A nanobody against a response regulator domain, edit by edit

A methionine, with its flexible, sulfur-bearing side chain, sits on a helix of our target, a response regulatory domain-containing protein. Around it lies a mix of oily, polar and charged residues, the site for a series of nanobody variants. All the structures here are computed, and every binding outcome is a prediction drawn from them rather than a measurement.

The target sequence: MSSSIEHKTKRLLVVDDEYFNFEMLKAALASKFDVSYADSGQSCLASAIASPPDIILLDVCMPGLDGYDTCRMLKHTPETKNIPVVMVSGLESPSEKQAGFDAGCNAYVVKPFSVGALLEEINTVF

The starting nanobody: EVQLVESGGGVVQPGGSLRLSCAASGFTFSNYVMYWYRQAAGIERELIASIFDDGGAVYVDSVKGRFTISRDNSENTMYLQMNSLRAEDTGLYYCAALSASRGPPPSEIPLYWGQGTLVTVSS

The two are predicted to dock like this:
Amino acid sequence: MSSSIEHKTKRLLVVDDEYFNFEMLKAALASKFDVSYADSGQSCLASAIASPPDIILLDVCMPGLDGYDTCRMLKHTPETKNIPVVMVSGLESPSEKQAGFDAGCNAYVVKPFSVGALLEEINTVF
Amino acid sequence: EVQLVESGGGVVQPGGSLRLSCAASGFTFSNYVMYWYRQAAGIERELIASIFDDGGAVYVDSVKGRFTISRDNSENTMYLQMNSLRAEDTGLYYCAALSASRGPPPSEIPLYWGQGTLVTVSS
């Protein structure tokens, strides 16, 4: 008689101030990840401290606390500094990408992207 | 017991300045990220600034260029220098420190809170 085997699905937090963007990412990723949502940098910090995800997908352009500042706060918080951060953005210049890496992101994905390309980048940070 | 005590609030005219202090005790202050929040009447507390253990700081857009957060680890004190104050800056100002405890509600950062100090900007 086989025992129940518990499979641990990796947890992925989507951070984006526009709910529609979250729904599109969830549709693309839910077969592989347990996807959760935060609608701001502040709610991202709260969620990541309380229930640490295995990876954060972080939008750059958000009002108030933008993605660069959110990433800096994550990387300076002991509970969250080791969580991989993948920035997702339409901003594609070398300086905008470098700002992401300077803020501490582990990868930077430019919109538009295929699901396969996104998954490849996500896999590079594990 | 963790204690955070804010001071320096008061009534000031638009364009004026105030300096808030947060005296901390009951934890190893130099190891903690510290925060300033504010709360206007009838709305939720909002993060306005944070200062890392290494002195780096982050500000929300509405206060960038006007407010400066700082810390003095030898005095266990955090400061908020507020310049060019506007009526919209009126509210109760809280200092906060990240709690060492785990398991808080996922919608909130697990913070220890001070009592708050009132800032009123009016002519």

Numbering runs sequentially along each chain, with no antibody scheme, which makes that methionine the target's M73. Each candidate is built from and compared with the reference, meaning the best design so far. The first reference is the starting nanobody, which the model cannot place reliably on the target.

The first candidate carries S50->G/V58->L in the binder's CDR2, the second of its three recognition loops. Neither old residue has contacts we can trust. The model's guess is that the pair weakens binding. The candidate has no settled position either, so contacts offer no explanation, and the reference stays.

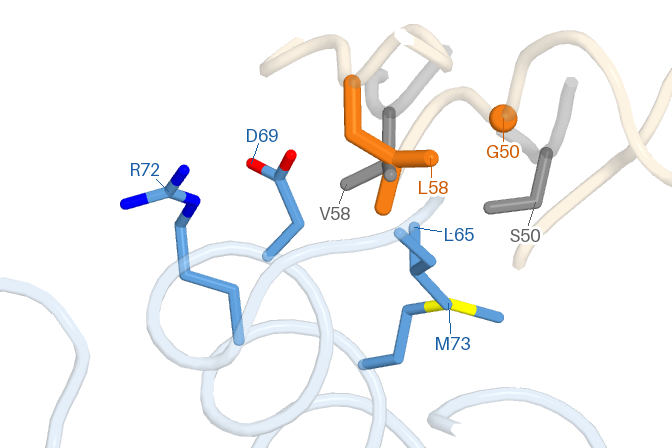
The binder's S50->G/V58->L, with old side chains in gray, new ones in orange, and target L65, D69, R72 and M73 in blue. Dashes in these pictures mark polar contacts in a single prediction; some don't hold up in repeat predictions, and the text doesn't count them.

Next, G56->E puts an acidic side chain on a CDR2 glycine whose partners are likewise unknown. Introduced into the reference, it produces a predicted loss in binding. The placement remains uncertain, as does the cause, and the edit is dropped.

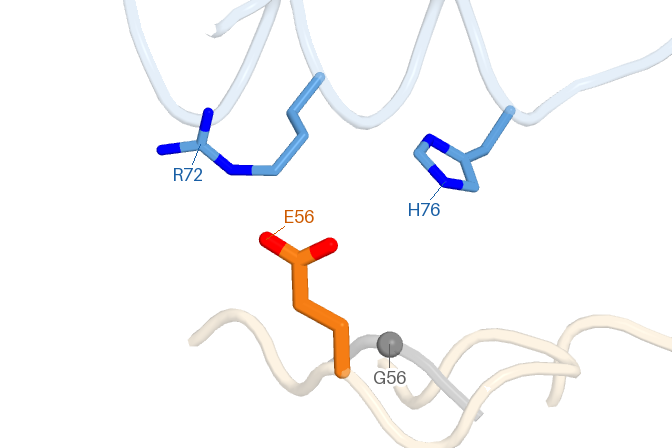
The binder's G56->E with target R72 and H76.

R102->P/I109->F changes two CDR3 residues, again with no dependable contacts beforehand. From what the model says, the pair likely enhances binding by a large margin, and it becomes the reference. The nanobody now has a definite position, with F109 resting against the target's L45, A46 and I49 and P102 just grazing the target's P78. A flat ring may cover that hydrophobic patch better than isoleucine, and proline may stiffen the loop, but the credit cannot be divided.

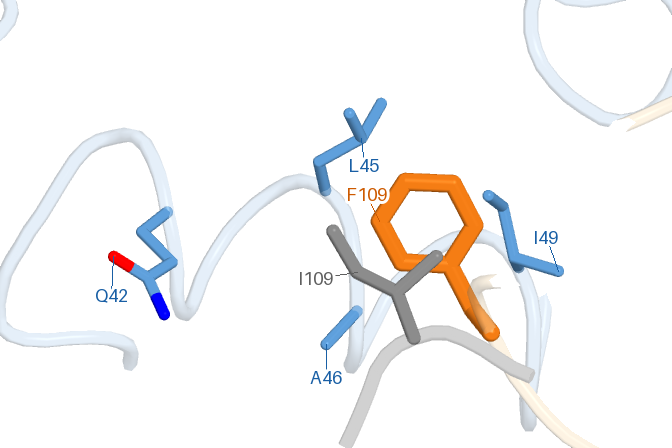
The binder's I109->F with target Q42, L45, A46 and I49.

The binder is next altered by F52->M/F109->M. F52, in CDR2, lies against the target's R72, M73 and H76, while F109 covers the hydrophobic patch. The predicted grip loosens sharply, and the reference stands. The candidate has no clear seat on the target, perhaps because flexible methionines keep the oiliness of the rings but lose their shape.

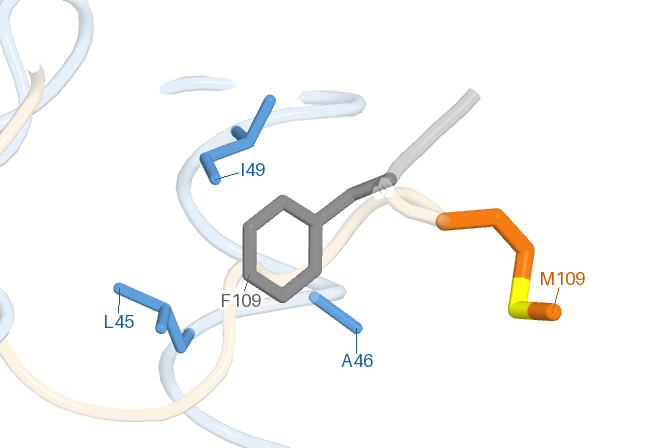
The binder's F109->M, laid onto the reference's pose, with target L45, A46 and I49.

F52->H/F109->Y replaces the same two residues, on the same two patches, with more polar rings. The computed effect on binding is strongly negative, so neither is kept. The model can no longer place the binder. Histidine is smaller than phenylalanine, and tyrosine adds a hydroxyl that is costly to bury unpaired; either could be responsible.

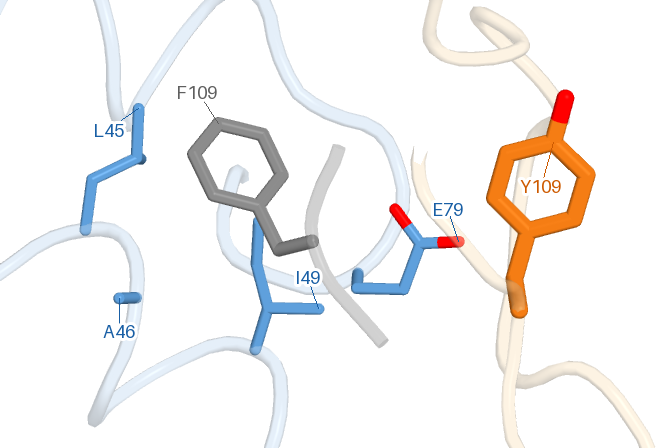
The binder's F109->Y, laid onto the reference's pose, with target L45, A46, I49 and E79.

F52->T/V58->I edits both the ring beside the target's M73 and a valine that touches the target's D69 and M73. For this binder, the pair is predicted to hinder binding severely, and it is set aside. No reliable contacts remain. Threonine is probably too short to fill the ring's place, though the bulkier isoleucine may also contribute.

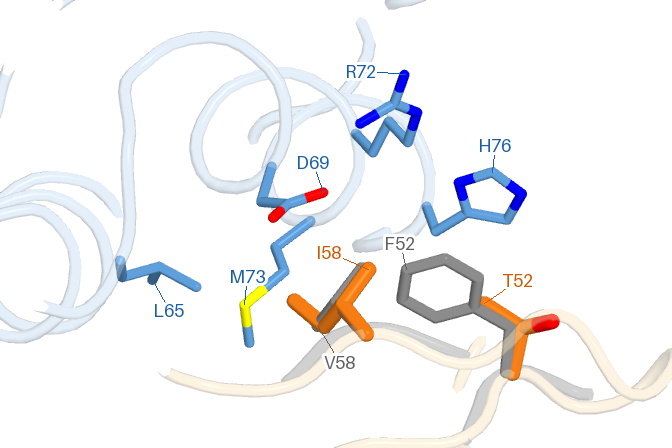
The binder's F52->T/V58->I, laid onto the reference's pose, with target L65, D69, R72, M73 and H76.

G56->E is now tried in the current reference, where the glycine has no lasting contact with the target. The prediction is that it weakens binding greatly, and glycine stays. The complex loses its defined arrangement. Glycine allows backbone shapes that other residues resist, which might matter in this version of the binder, but the contacts do not say.

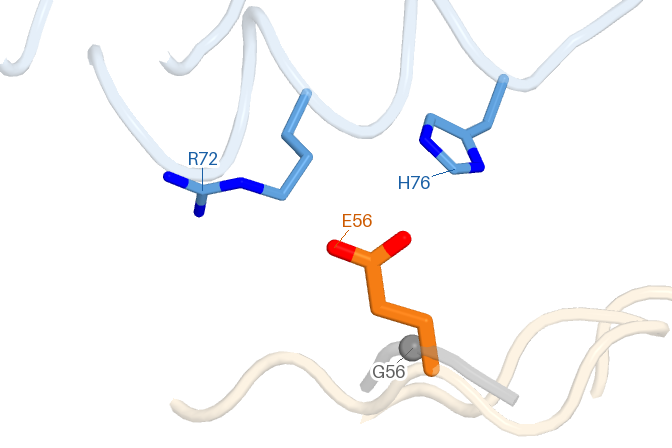
The binder's G56->E beside target R72 and H76.

D54->T/P106->R replaces a CDR2 aspartate that hydrogen-bonds to the target's H76 and a CDR3 proline that leans on the target's I49 and E79. In the reference, these edits produce a large loss in modelled binding and go no further. With the placement uncertain, plausible causes include a lost hydrogen bond and a long, charged arginine where a compact ring used to fit.

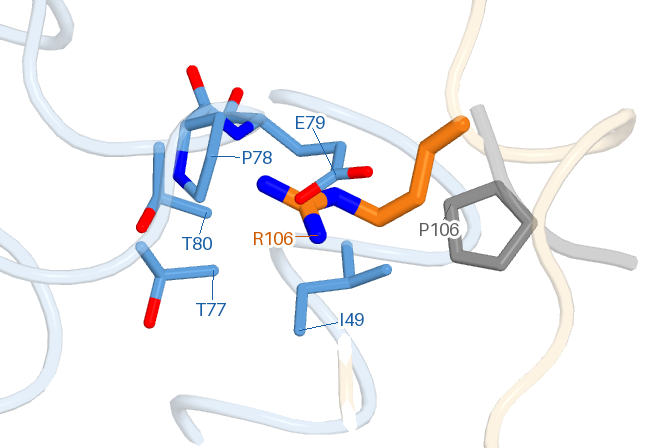
The binder's P106->R, laid onto the reference's pose, with target I49, T77, P78 and E79.

P106->I changes only that proline next to the target's I49 and E79. According to the model, it likely diminishes binding a great deal, so the reference holds. The binder again finds no steady position. Hydrophobicity alone seems insufficient here, and a branched side chain may crowd the site or reshape the loop.

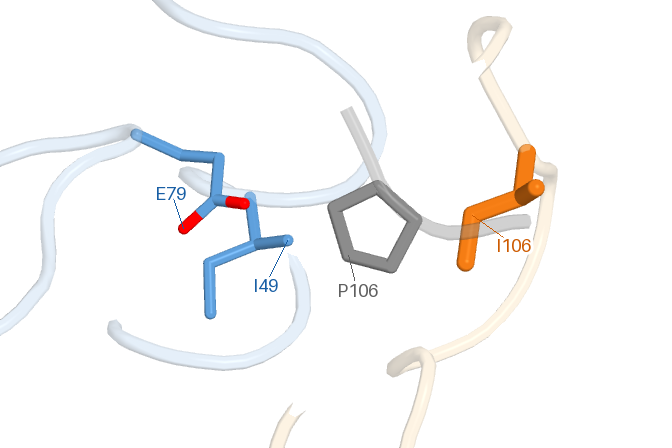
The binder's P106->I, laid onto the reference's pose, with target I49 and E79.

P105->K/F109->W alters a proline with no regular target partner and the ring on the target's L45, A46 and I49. The modelled grip becomes far looser, and both edits are dropped. There is no trustworthy complex to inspect. Tryptophan may be too large for the patch, or the loop may miss the proline's rigidity.

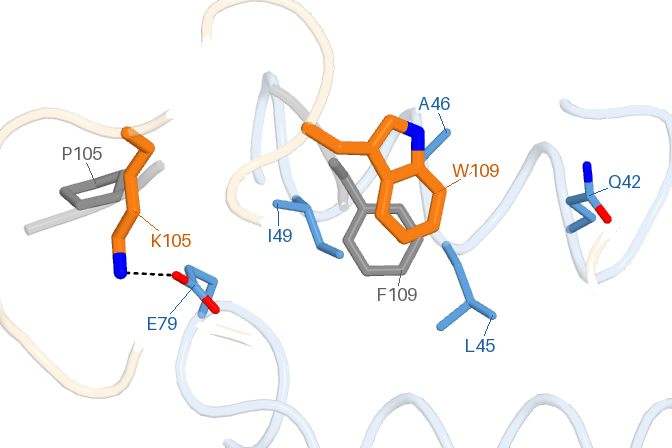
The binder's P105->K/F109->W with target Q42, L45, A46, I49 and E79.

Y35->S shrinks a CDR1 tyrosine that presses on the target's M73. The predicted effect on binding is positive, making this the new reference. S35 itself has no steady contact, but the binder's S50 now meets M73, and its V58 and V60 reach the target's L65, while its L47 leaves M73. Removing the bulky ring seems to let the neighboring surface settle against the target.

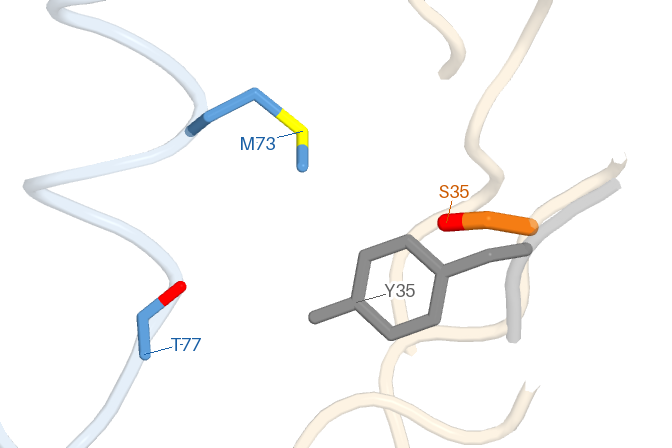
The binder's Y35->S with target M73 and T77.

S101->R/F109->V edits a CDR3 serine lying against the target's P78 and the phenylalanine, which in this reference touches the target's L45 and I49. For this binder, the pair is expected to hinder binding badly, and it is not kept. The placement becomes unreliable. Valine may fall short of the patch, arginine may crowd P78, or both.

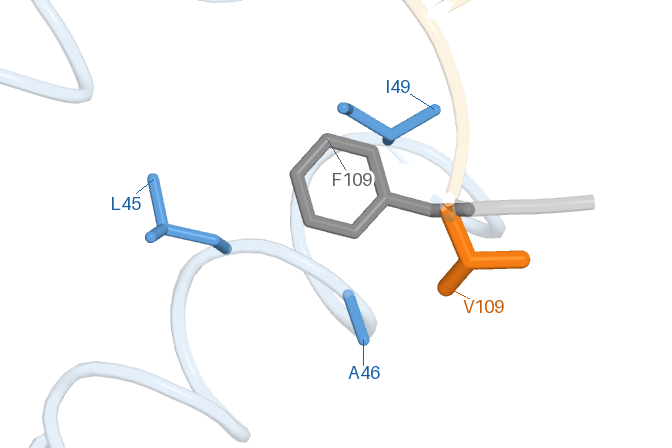
The binder's F109->V, laid onto the reference's pose, with target L45, A46 and I49.

V33->N replaces a CDR1 valine that only brushes the target's M73 and H76. The model suggests that it strengthens binding, and it is carried forward. N33 hydrogen-bonds to the backbone of H76, and the binder's L47 gains contact with the target's L65 and M73. A small amide apparently turns a marginal touch into a specific polar interaction.

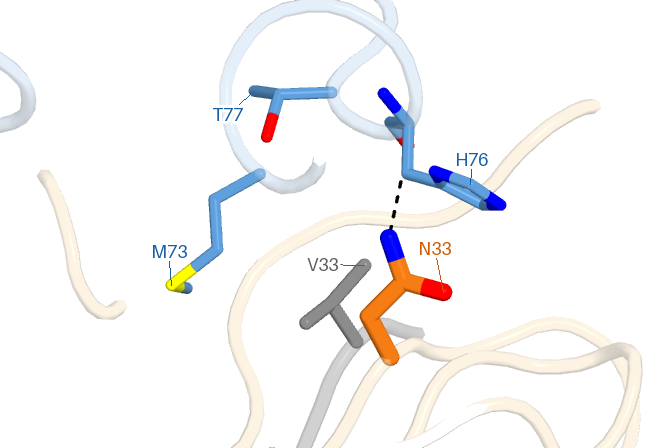
The binder's V33->N with target M73, H76 and T77.

N33->H exchanges that amide, bonded to the target's H76 backbone, for a ring. Introduced into the reference, it produces a large predicted loss, so asparagine stays. Yet H33 keeps the hydrogen bond and also packs against H76. Elsewhere, the binder's P106 gains the target's I49 while its L47 loses the target's M73. The larger ring may shift the fit, but these contacts do not account for so big a drop.

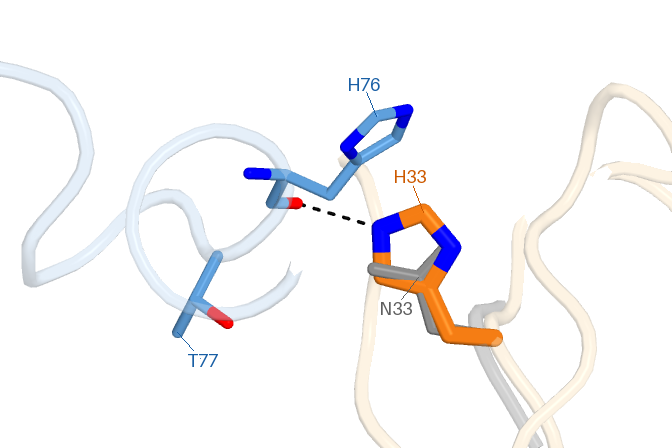
The binder's N33->H with target H76 and T77.

F52->I changes only the ring that spans the target's R72, M73 and H76. From what the model says, it likely diminishes binding sharply, and it is discarded. The binder has no defined position afterward. Since isoleucine is also hydrophobic, the broad, flat face of phenylalanine is probably what counts, in line with the paired edits that put methionine, histidine or threonine here.

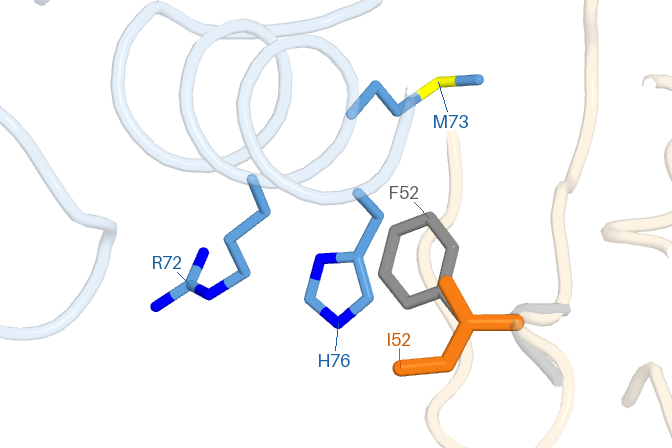
The binder's F52->I, laid onto the reference's pose, with target R72, M73 and H76.

The binder is then altered by G56->E/P106->S. The glycine still lacks a steady partner, and the proline rests on the target's E79. The predicted grip tightens, and this candidate becomes the reference. E56 forms a salt bridge with the target's R72 and a hydrogen bond to its H76, while S106 hydrogen-bonds through its backbone to E79. The binder's V58 loses touch with the target's L65. The new polar contacts plausibly help, but G56->E alone fares worse in both earlier settings. The difference could come from S106 or from the intervening edits at binder positions 33 and 35.

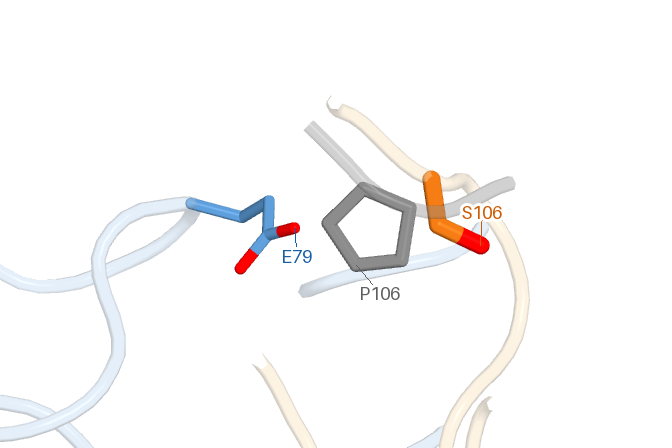
The binder's P106->S with target E79.

Y59->V/P104->L changes a CDR2 tyrosine that skims the target's G64, L65 and D69 and a CDR3 proline that grazes its E79. The computed effect on binding is negative, and the reference stays. V59 only brushes D69, and L104 has no lasting contact. The binder's D61 also loses a hydrogen bond to the backbone of the target's G64 and sits close to the target's D66, so repulsion between the two acids may contribute.

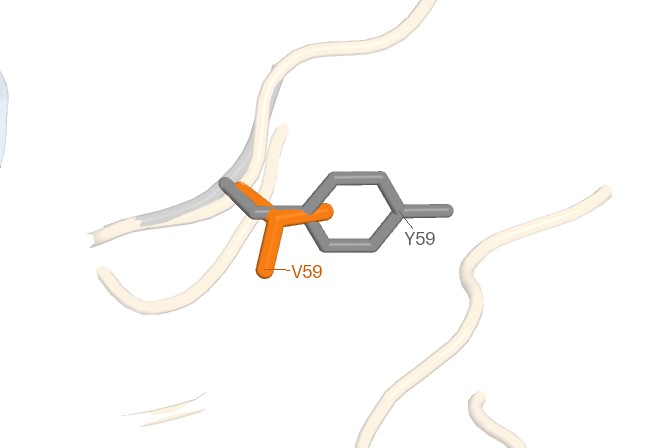
The binder's Y59->V, with no target residue near enough to be drawn.

The best design overall thus carries V33->N/Y35->S/G56->E/R102->P/P106->S/I109->F. Its interface is modelled with confidence, and its predicted binding is far better than that of the start.

Its sequence: EVQLVESGGGVVQPGGSLRLSCAASGFTFSNYNMSWYRQAAGIERELIASIFDDGEAVYVDSVKGRFTISRDNSENTMYLQMNSLRAEDTGLYYCAALSASPGPPSSEFPLYWGQGTLVTVSS

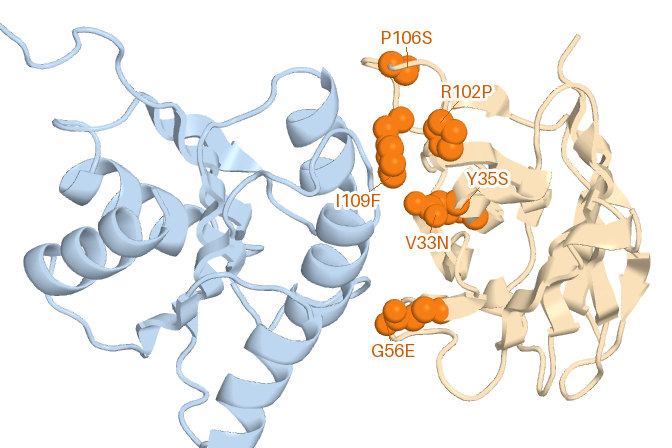
The whole final complex, with the target in pale blue, the binder in pale orange, and side chains that differ from the start as orange spheres.

For this target, the predictions favor two phenylalanines on the binder: F52 across the target's R72, M73 and H76, and F109 on its L45 and I49. The case for F52 is more direct, because position 109 is only ever edited alongside another. The binder's L47, S50, V58 and V60 fill in around the target's M73 and L65, and a small serine at binder position 35 appears to suit that surface better than tyrosine.

Around this core, the favored design supplies well-sized polar partners. Its N33, D54 and E56 hydrogen-bond to the target's H76, and E56 also pairs with the target's R72, although that glutamate is favored only in the company of N33, S35 and S106. The binder's compact S101 and S106 meet the target's loop at P78 and E79. The framework contributes too, with the backbones of R45 and L47 bonding to the target's Q42, D61 to its G64, and K64 pairing with its D66 and D69.

The predictions disfavor every candidate that replaces either phenylalanine, as well as histidine at binder position 33 and bulky side chains at 106. They also counsel caution with edits that bring the binder's D61 toward the target's acidic D66.